Mutating a minibinder against the Serratia major capsid protein

Target, the major capsid protein of Serratia: MANYGYEIVDLAPLFEVSPVNNFLLQALNVFDYGTSDTPKIEIDRIMNDNATLMNDNVKRYGSEHNTTQLPTATGYLVEIPHFARIDQISSQDFQGRKSLRADREEILLDISTEYVARHKLAHSRTVEAYLANCLFNAKVNTPKTDDQLIDYSTQFGTAQKVETLALSDASLDVMQAFDGFVNELAVDGQSLVSSVRRYVLFAGASMFSKIRFHASMKSAFQYVNPLDAGNVVFNVREVLPNVQTFTIPGTNIDVVKVADPILSAYIGADEGILLPIFVDGTGAYQRIAGPASRDLDLALGETAEYYMTLRKSNDWNDLSIRFEAGLLPVNHAFNLSMKITAA

Starting binder: GDDDFSFREAVKAVILTWLKFSSGNPSEENLEEMKEAYKYMKELYKKLKRKAKRKNSRKARFQIRVAKRMLRFLRELIKEAGDDDFDDFFKDI

In silico complex, binder last:
């Protein structure tokens, strides 16, 4: 901590309070947060063990007993993706903000606030893309020279289900079709099924419209008006008031329109991905922060979601704003995910 | 909301106080400003902890960690600049 308050200023608080456009997956907050003090982590697949465990009867007279086996881990060693950025502050930045009543500390704070806000937006976009690729494809790119791909589908032996929905057929019962899809997912879910809070369909713009205005849905909407106060999508609308959503009547399925450029890269206009949202702490979707690496004092400290510092020389001729963060999303439940194509 | 604006302005005020303290020869006025920033952040930290008991959101948890971190750094800076009476200041915490 020597000189930390004089030469190194912690800007993480400023990063937290900086405004940013909200992003859908981050607003949904479906990934359980965790940290790692090490840059590499062993990921265990411990879900589904003992989900169907039942006691068998035993002979009344004898020493026969049933036994319980604790979940076995398949161990998957991965490096946590790491991000680092530096922005230099120059005399030009100060000259553009000169004021009769502002001292240099106020100007430096204004400059720092602007850089932090720009970086927060860039990092928030990066986070959204990493969460999307993990949630929708079970994949994570590690940012290192080897360009290593993390693939949870291959590593855990989980496969996304694929279905077609005939939305061009006016005689289709959309509610019945989605009830069938949820039942199909439930068969594979075992222990995870009891932890499902709701299902969400992330629908491309065309699919969203076709479902909402389908003949079978028109009749259903005549009898169902208010949003369920406890549903996951209702909480998202508090943060993203412009997001387009509806609940399929008589089901626990919320439909969310995918319209932003980041998520649209993963979900086509006539496609949707149906997946479960779990009770907090289930661990089916994880978001793991990694340790710092660019600054020894930060690297020896507690792992944080991100690190943001202002570095300054005593004469202020060397001023920089530095960012780093580790982010590893994990998807244990890709086999409970279904890609649906509108026909 | 008003709570988000209040927390943001509190954070900026503390960082400004930090920058002024660190930029030259600290004065008695700078030290008093740091003490006032500490008191303000402590009350905000307590408010955030009470709010988190009611709704333990990810945002609330992060704001609590941030406030605690700022209190720690302010304490260390004030202790290095202060006299013996400064340790008594922290006892009310």
């Amino acid at each position: 901590m020597a000189n930390y308050g004089y030469e190194i200023v912690d800007l993480a608080p400023l990063f937290e309070v900086s405004p940013v456009n909200n992003f859908l997956l981050q607003a949904l907050n479906v990934f359980d947060y965790g940290t790692s003090d090490t840059p590499k982590i062993e990921i265990d697949r411990i879900m589904n063990d003992n989900a169907t465990l039942m006691n068998d009867n035993v002979k009344r007279y004898g020493s026969e007993h049933n036994t319980t086996q604790l979940p076995t881990a398949t161990g998957y060693l991965v490096e946590i993706p790491h991000f680092a950025r530096i922005d230099q502050i120059s005399s030009q930045d100060f000259q553009g903000r000169k004021s009769l009543r502002a001292d240099r500390e106020e100007i430096l704070l204004d400059i720092s606030t602007e850089y932090v806000a720009r970086h927060k937006l860039a990092h928030s976009r990066t986070v959204e893309a990493y969460l999307a690729n993990c949630l929708f494809n079970a994949k994570v790119n590690t940012p290192k020279t080897d360009d290593q791909l993390i693939d949870y589908s291959t590593q855990f032996g989980t496969a996304q289900k694929v279905e077609t929905l005939a939305l061009s057929d006016a005689s289709l019962d959309v509610m019945q079709a989605f009830d069938g899809f949820v039942n199909e997912l439930a068969v594979d879910g075992q222990s995870l099924v009891s932890s499902v809070r709701r299902y969400v369909l992330f629908a491309g713009a065309s699919m969203f419209s076709k479902i909402r205005f389908h003949a079978s849905m028109k009749s259903a909407f005549q009898y169902v008006n208010p949003l369920d106060a406890g549903n996951v999508v209702f909480n998202v609308r508090e943060v993203l008031p412009n997001v387009q959503t509806f609940t399929i009547p008589g089901t626990n399925i919320d439909v969310v329109k995918v319209a932003d450029p980041i998520l649209s890269a993963y979900i086509g206009a006539d496609e949707g991905i149906l997946l479960p949202i779990f009770v907090d702490g289930t661990g089916a979707y994880q978001r793991i922060a990694g340790p710092a690496s660019r600054d020894l004092d930060l690297a020896l400290g507690e792992t944080a979601e991100y690190y943001m510092t202002l570095r300054k020389s005593n004469d202020w001729n060397d001023l920089s704003i530095r960012f780093e963060a580790g982010l590893l999303p994990v998807n244990h439940a890709f086999n409970l995910s279904m890609k649906i194509t509108a026909a | 909301g008003d709570d988000d604006f209040s927390f943001r302005e509190a954070v900026k005020a503390v960082i400004l106080t930090w920058l002024k303290f660190s930029s030259g020869n600290p004065s008695e006025e700078n030290l008093e400003e740091m003490k006032e920033a500490y008191k303000y952040m402590k009350e905000l930290y307590k408010k955030l902890k009470r709010k988190a008991k009611r709704k333990n959101s990810r945002k609330a948890r992060f704001q609590i960690r941030v406030a605690k971190r700022m209190l720690r750094f302010l304490r260390e800076l004030i202790k290095e600049a202060g006299d013996d009476d400064f340790d008594d200041f922290f006892k009310d915490i």

None of these binders was made or tested, so every structure and outcome is a computed prediction.

1. What does p.Ala60Ile + p.Phe62Met do in the binder's third helix? Result: Predicted affinity increases greatly, and this candidate becomes the running best. Phe62 lay against target Glu16 and Tyr306, whereas the flexible methionine keeps only Glu16. Position 60 has no lasting target contact with either side chain. These contacts do not explain the gain, and neither mutation can be credited alone.

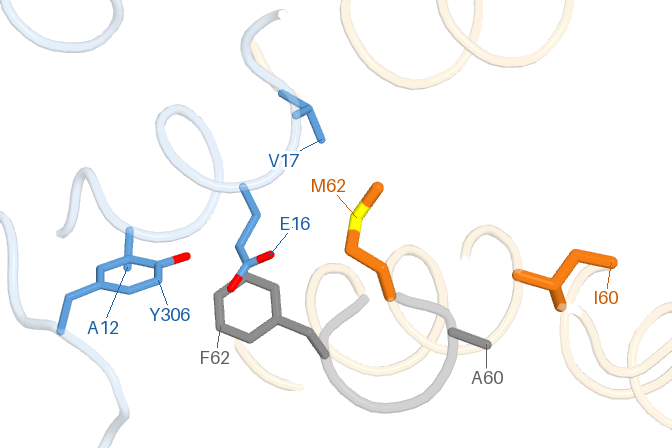
Mutations p.Ala60Ile + p.Phe62Met with target Glu16, Val17 and Tyr306; in the close-ups, old side chains are gray, new ones orange and target residues blue. The close-ups each come from a single predicted structure, whose polar contacts are dashed; the text follows the consensus of the predictions, so the two can differ.

2. How does p.Leu16Arg + p.Ser22Thr, in the binder's first helix and the following loop, compare? Result: It scores below the running best. Arg16 forms a salt bridge with target Glu106 and reaches Leu109, but gives up leucine's contact with Glu105. Thr22 keeps a backbone hydrogen bond to target Lys312 while losing serine's other bond to it and the contact with Tyr6. Those losses may outweigh the new charge pair.

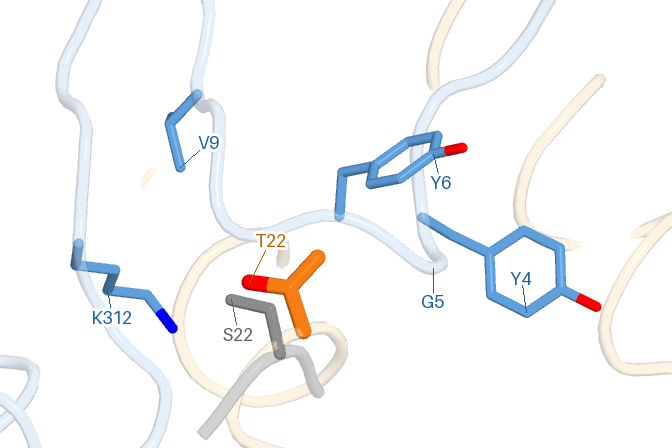
Mutation p.Ser22Thr with target Tyr6, Val9 and Lys312.

3. What happens with p.Met62His + p.Glu80Val, both in the third helix? Result: The pair is predicted to weaken binding sharply. His62 touches target Glu16 as methionine did, and position 80 has no consistent partner before or after. Farther away, binder Ser22 gains a hydrogen bond to target Glu7 but loses Tyr6 and its backbone bond to Lys312. The local contacts leave so large a drop unexplained.

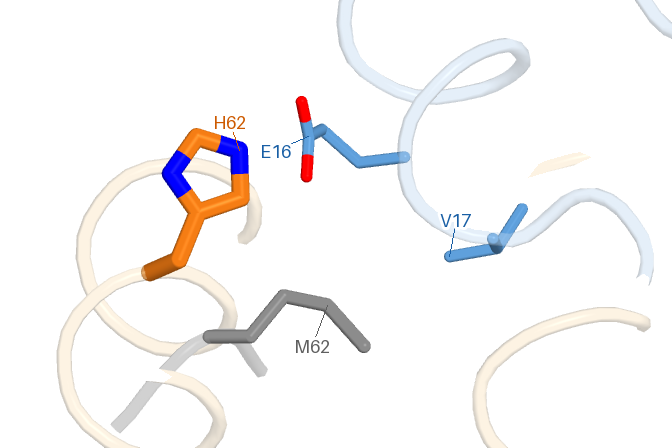
Mutation p.Met62His with target Glu16 and Val17.

4. Where does p.Phe7Tyr + p.Lys12Gln, in the first helix, leave the binder? Result: Predicted affinity decreases. Tyr7 preserves phenylalanine's contact with target Val17. Lys12 rested against target Leu14, but the shorter glutamine only grazes Leu14, Leu109 and Thr113, and binder Arg8 loses target Pro19. Looser coverage of this largely nonpolar patch is a plausible cause.

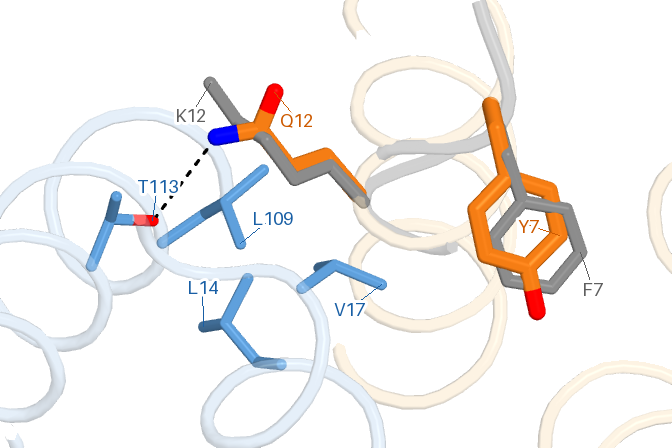
Mutations p.Phe7Tyr + p.Lys12Gln with target Leu14, Val17, Leu109 and Thr113.

5. What about p.Leu19Asp + p.Ser22Tyr, where the first helix meets the loop? Result: This candidate falls below the running best. Leu19 touched target Val9, Glu105 and Leu109. Aspartate keeps Val9 and pairs with target Lys312, but also puts negative charge near Glu7. Tyr22 loses serine's hydrogen bonds to Lys312 and only brushes target Met1 and Glu7. A charge probably fits position 19 less well than a hydrocarbon, though the loop mutation may share the cost.

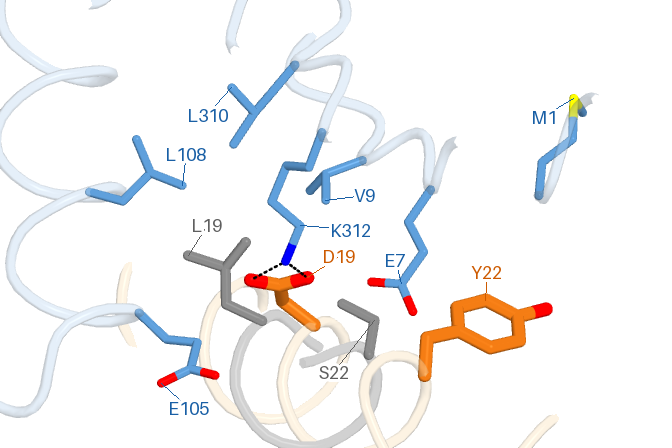
Mutations p.Leu19Asp + p.Ser22Tyr with target Glu7, Val9, Glu105 and Lys312.

6. How does the first helix respond to p.Phe7Ser + p.Arg8Phe + p.Leu16Lys? Result: Binding is predicted to weaken. Ser7 still touches target Val17, and Phe8 adds target Leu14, Ser18 and Thr113 to arginine's Val17 and Pro19. Lys16 bridges to target Glu106 and reaches Leu109, leaving Glu105. Shrinking position 7 or charging position 16 might offset the wider contact at position 8, but the effects cannot be separated.

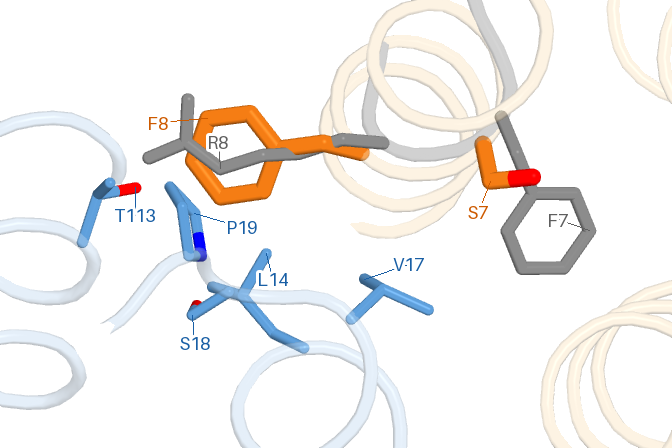
Mutations p.Phe7Ser + p.Arg8Phe with target Leu14, Val17, Ser18, Pro19 and Thr113.

7. What does p.Val66Arg do by itself in the third helix? Result: Predicted affinity decreases. Valine sat against target Pro13 and Glu16. Arginine keeps Pro13, reaches Ala12, forms a salt bridge with Glu16 and hydrogen-bonds to Tyr306. Meanwhile, binder Phe21 and Ser22 lose target Tyr6, and Ser22 loses a bond to Lys312. The long side chain may shift how the binder sits, and charged groups also pay a price for shedding water.

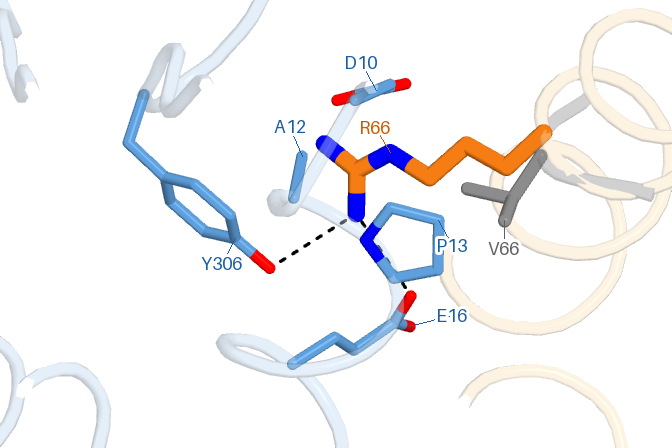
Mutation p.Val66Arg with target Ala12, Pro13, Glu16 and Tyr306, the old binder overlaid on the new pose.

8. How does p.Val11Ile + p.Arg69Ser, spanning the first and third helices, fare? Result: It scores below the running best. Ile11 adds target Leu14 to valine's Pro13 and Val17. Ser69, however, keeps neither arginine's salt bridge with target Asp10 nor its contact with Pro13. The missing long, positive side chain is the likelier cause.

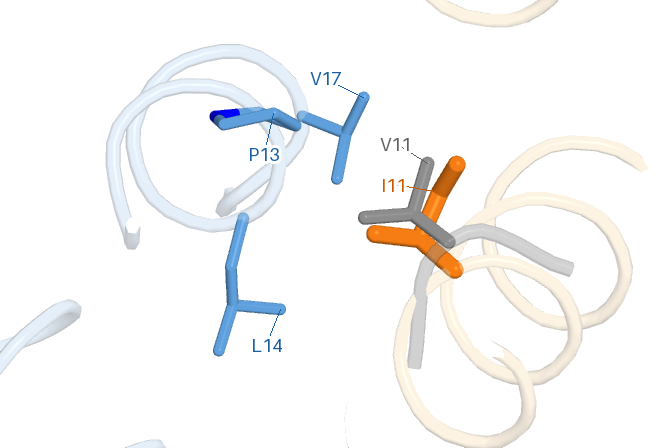
Mutation p.Val11Ile with target Pro13, Leu14 and Val17.

9. What follows from p.Phe7Gln + p.Met62Leu + p.Arg69Asn in the same two helices? Result: Predicted affinity decreases steeply. Gln7 only skims target Val17, and Leu62 only skims Glu16 and Glu305. Asn69, like serine before it, loses target Asp10 and Pro13. Three contact points loosen together, which could account for the size of the drop.

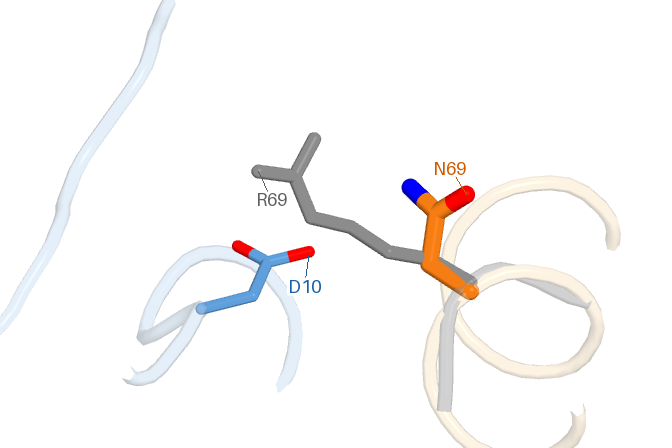
Mutation p.Arg69Asn with target Asp10, the old binder overlaid on the new pose.

10. And p.Val11Leu + p.Lys12Asn + p.Arg58Gln, again in the first and third helices? Result: This candidate scores far below the running best. Leu11 picks up target Leu14, but Asn12 nearly lets go of it, and binder Arg8 loses target Pro19. Position 58 makes only glancing contact before and after. As with glutamine, a shorter polar residue at position 12 may cover the patch poorly.

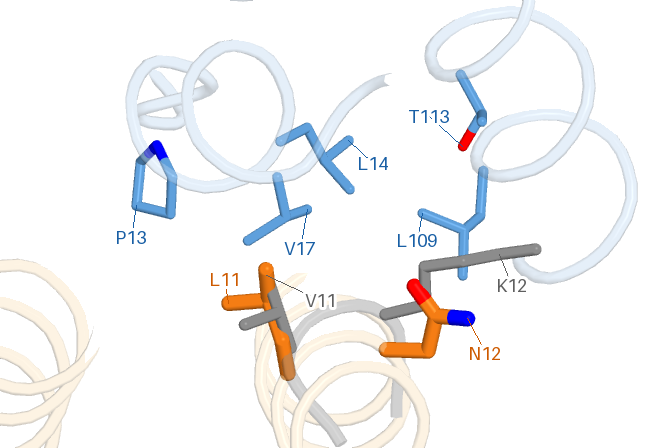
Mutations p.Val11Leu + p.Lys12Asn with target Pro13, Leu14, Val17 and Leu109.

11. What is the effect of p.Leu19Ile + p.Lys20Met in the first helix, together with p.Phe73Glu in the third? Result: Predicted affinity increases, and all three are carried forward in the new running best. Ile19 keeps leucine's partners and adds target Leu310. Met20 stays against target Glu105 but forfeits lysine's salt bridge with Asp103. Position 73 moves from target Gly5 to Asp10, bringing like charges together. A better nonpolar fit at position 19 may outweigh these apparent costs, although no candidate isolates it.

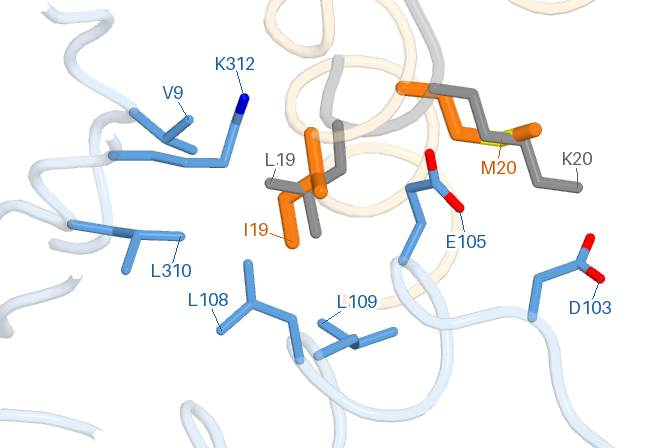
Mutations p.Leu19Ile + p.Lys20Met with target Val9, Asp103, Glu105, Leu109 and Leu310.

12. What comes of p.Ser57Thr + p.Glu73Asn, in a loop and the third helix? Result: Predicted affinity is essentially unchanged, and the running best stays. Asn73 replaces the like-charge contact with a hydrogen bond to target Asp10, while Thr57 loses serine's hydrogen bond to target Glu238. The effects may cancel, or both may be small.

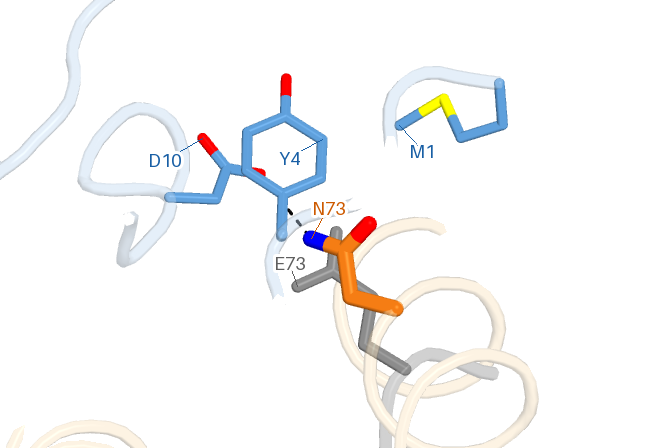
Mutation p.Glu73Asn with target Met1, Tyr4 and Asp10.

13. How does p.Phe7Asn + p.Lys12Arg + p.Ser22Phe, in the first helix and its loop, compare? Result: It scores far below the running best. The old residues touched target Val17 (position 7), Leu14 and Leu109 (position 12), and Glu7 (position 22). The new binder cannot be placed reliably on the target, so its contacts are unknown and no single mutation can be blamed.

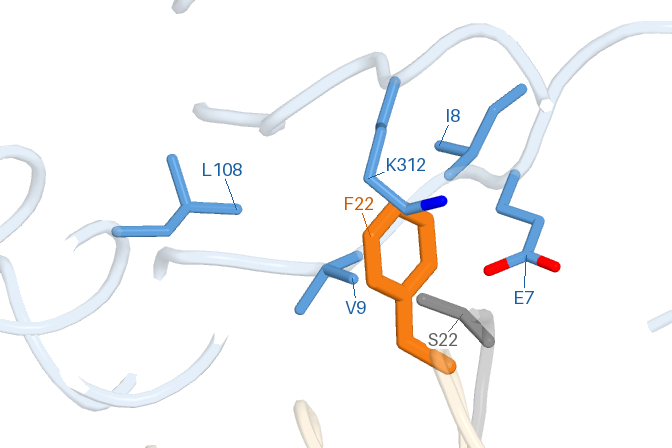
Mutation p.Ser22Phe with target Glu7, Val9 and Lys312.

14. What does p.Arg8Tyr do alone in the first helix? Result: It is predicted to strengthen binding and joins the running best. Tyrosine touches the same target residues as arginine, Val17 and Pro19, while contact with target Leu14 passes from binder Lys12 to Val11. An uncharged ring probably suits this nonpolar surface better. The earlier phenylalanine came with two other mutations, so its own effect remains unknown.

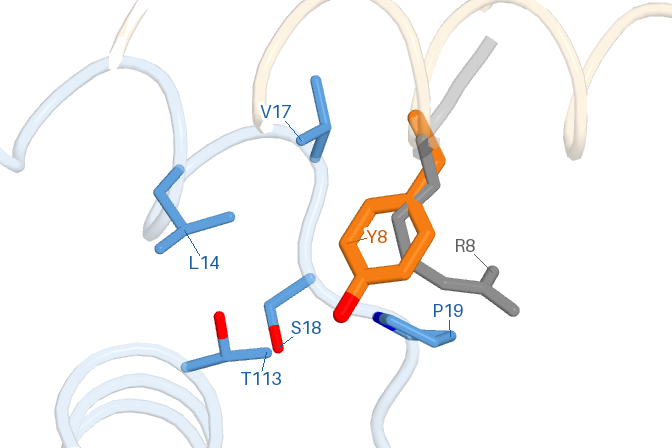
Mutation p.Arg8Tyr with target Leu14, Val17 and Pro19.

15. What happens with p.Tyr8Trp + p.Ser22Gln + p.Met70Glu, in the first helix, loop and third helix? Result: Predicted affinity decreases markedly. Trp8 spreads onto target Leu14, Ser18 and Thr113. Gln22 bonds to the backbone of target Ile8, but binder Ile19 and Ser23 lose hydrogen bonds to target Lys312 and Glu7, respectively. Glu70 puts a charge where methionine met nonpolar target Pro13. That mismatch or the lost bonds could outweigh the larger ring's reach.

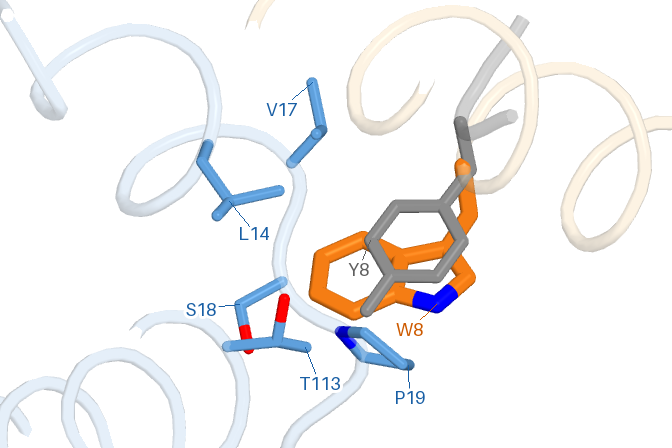
Mutation p.Tyr8Trp with target Leu14, Val17, Ser18, Pro19 and Thr113.

16. Where does p.Tyr8Met + p.Lys12Leu, in the first helix, land? Result: The candidate scores below the running best. Met8 retains target Val17 and Pro19, and Leu12 adds Leu14 to lysine's Leu109. Binder Ile19, though, loses target Leu108 and its backbone bond to Lys312. Methionine may replace the flat ring poorly, but the contacts do not settle the cause.

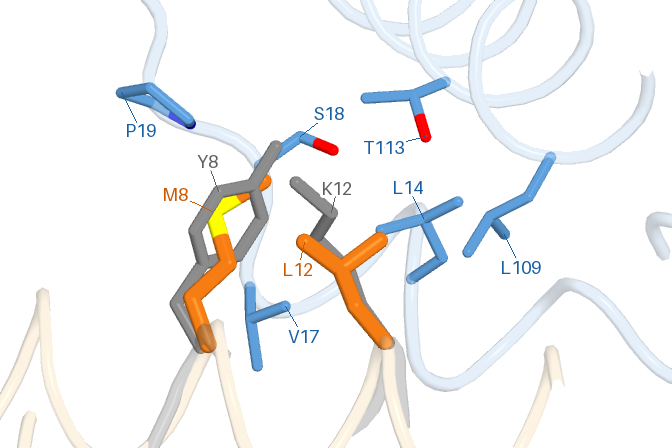
Mutations p.Tyr8Met + p.Lys12Leu with target Leu14, Val17, Pro19 and Leu109.

The best design overall is candidate 14, carrying p.Arg8Tyr + p.Leu19Ile + p.Lys20Met + p.Ala60Ile + p.Phe62Met + p.Phe73Glu. It scores far above the starting binder, with a confidently modelled interface.

Final binder: GDDDFSFYEAVKAVILTWIMFSSGNPSEENLEEMKEAYKYMKELYKKLKRKAKRKNSRKIRMQIRVAKRMLRELRELIKEAGDDDFDDFFKDI

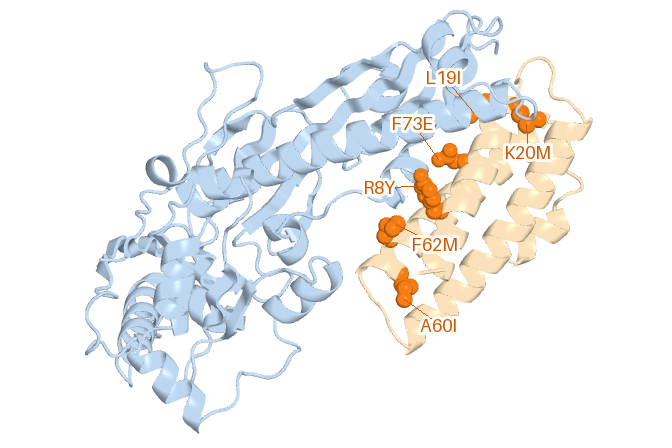
The final complex, with the target pale blue, the binder pale orange and side chains that differ from the start as orange spheres.

What does this target want? The predictions favor mostly nonpolar coverage by the binder's first helix. Aromatic Phe7 and Tyr8 meet target Val17, with Tyr8 also reaching Pro19. Val11, Ile15 and Leu16 cover the surface around target Pro13, Leu14 and Leu109, and branched Ile19 nestles among target Val9, Leu108, Leu109, Leu310 and Trp316. In the third helix, they favor flexible Met62, compact Val66 and uncharged Met70 along target Pro13, Glu16 and Val17, with positive Arg65 and Arg69 pairing with target Glu16 and Asp10.

The predictions disfavor arginine at binder position 66, despite its salt bridge. More tentatively, since these mutations came in groups, they argue against charges at positions 16, 19 and 70, short polar residues at 69, and replacing Phe7, Lys12 or the small Ser22. Extra contacts alone are a poor guide to predicted affinity here.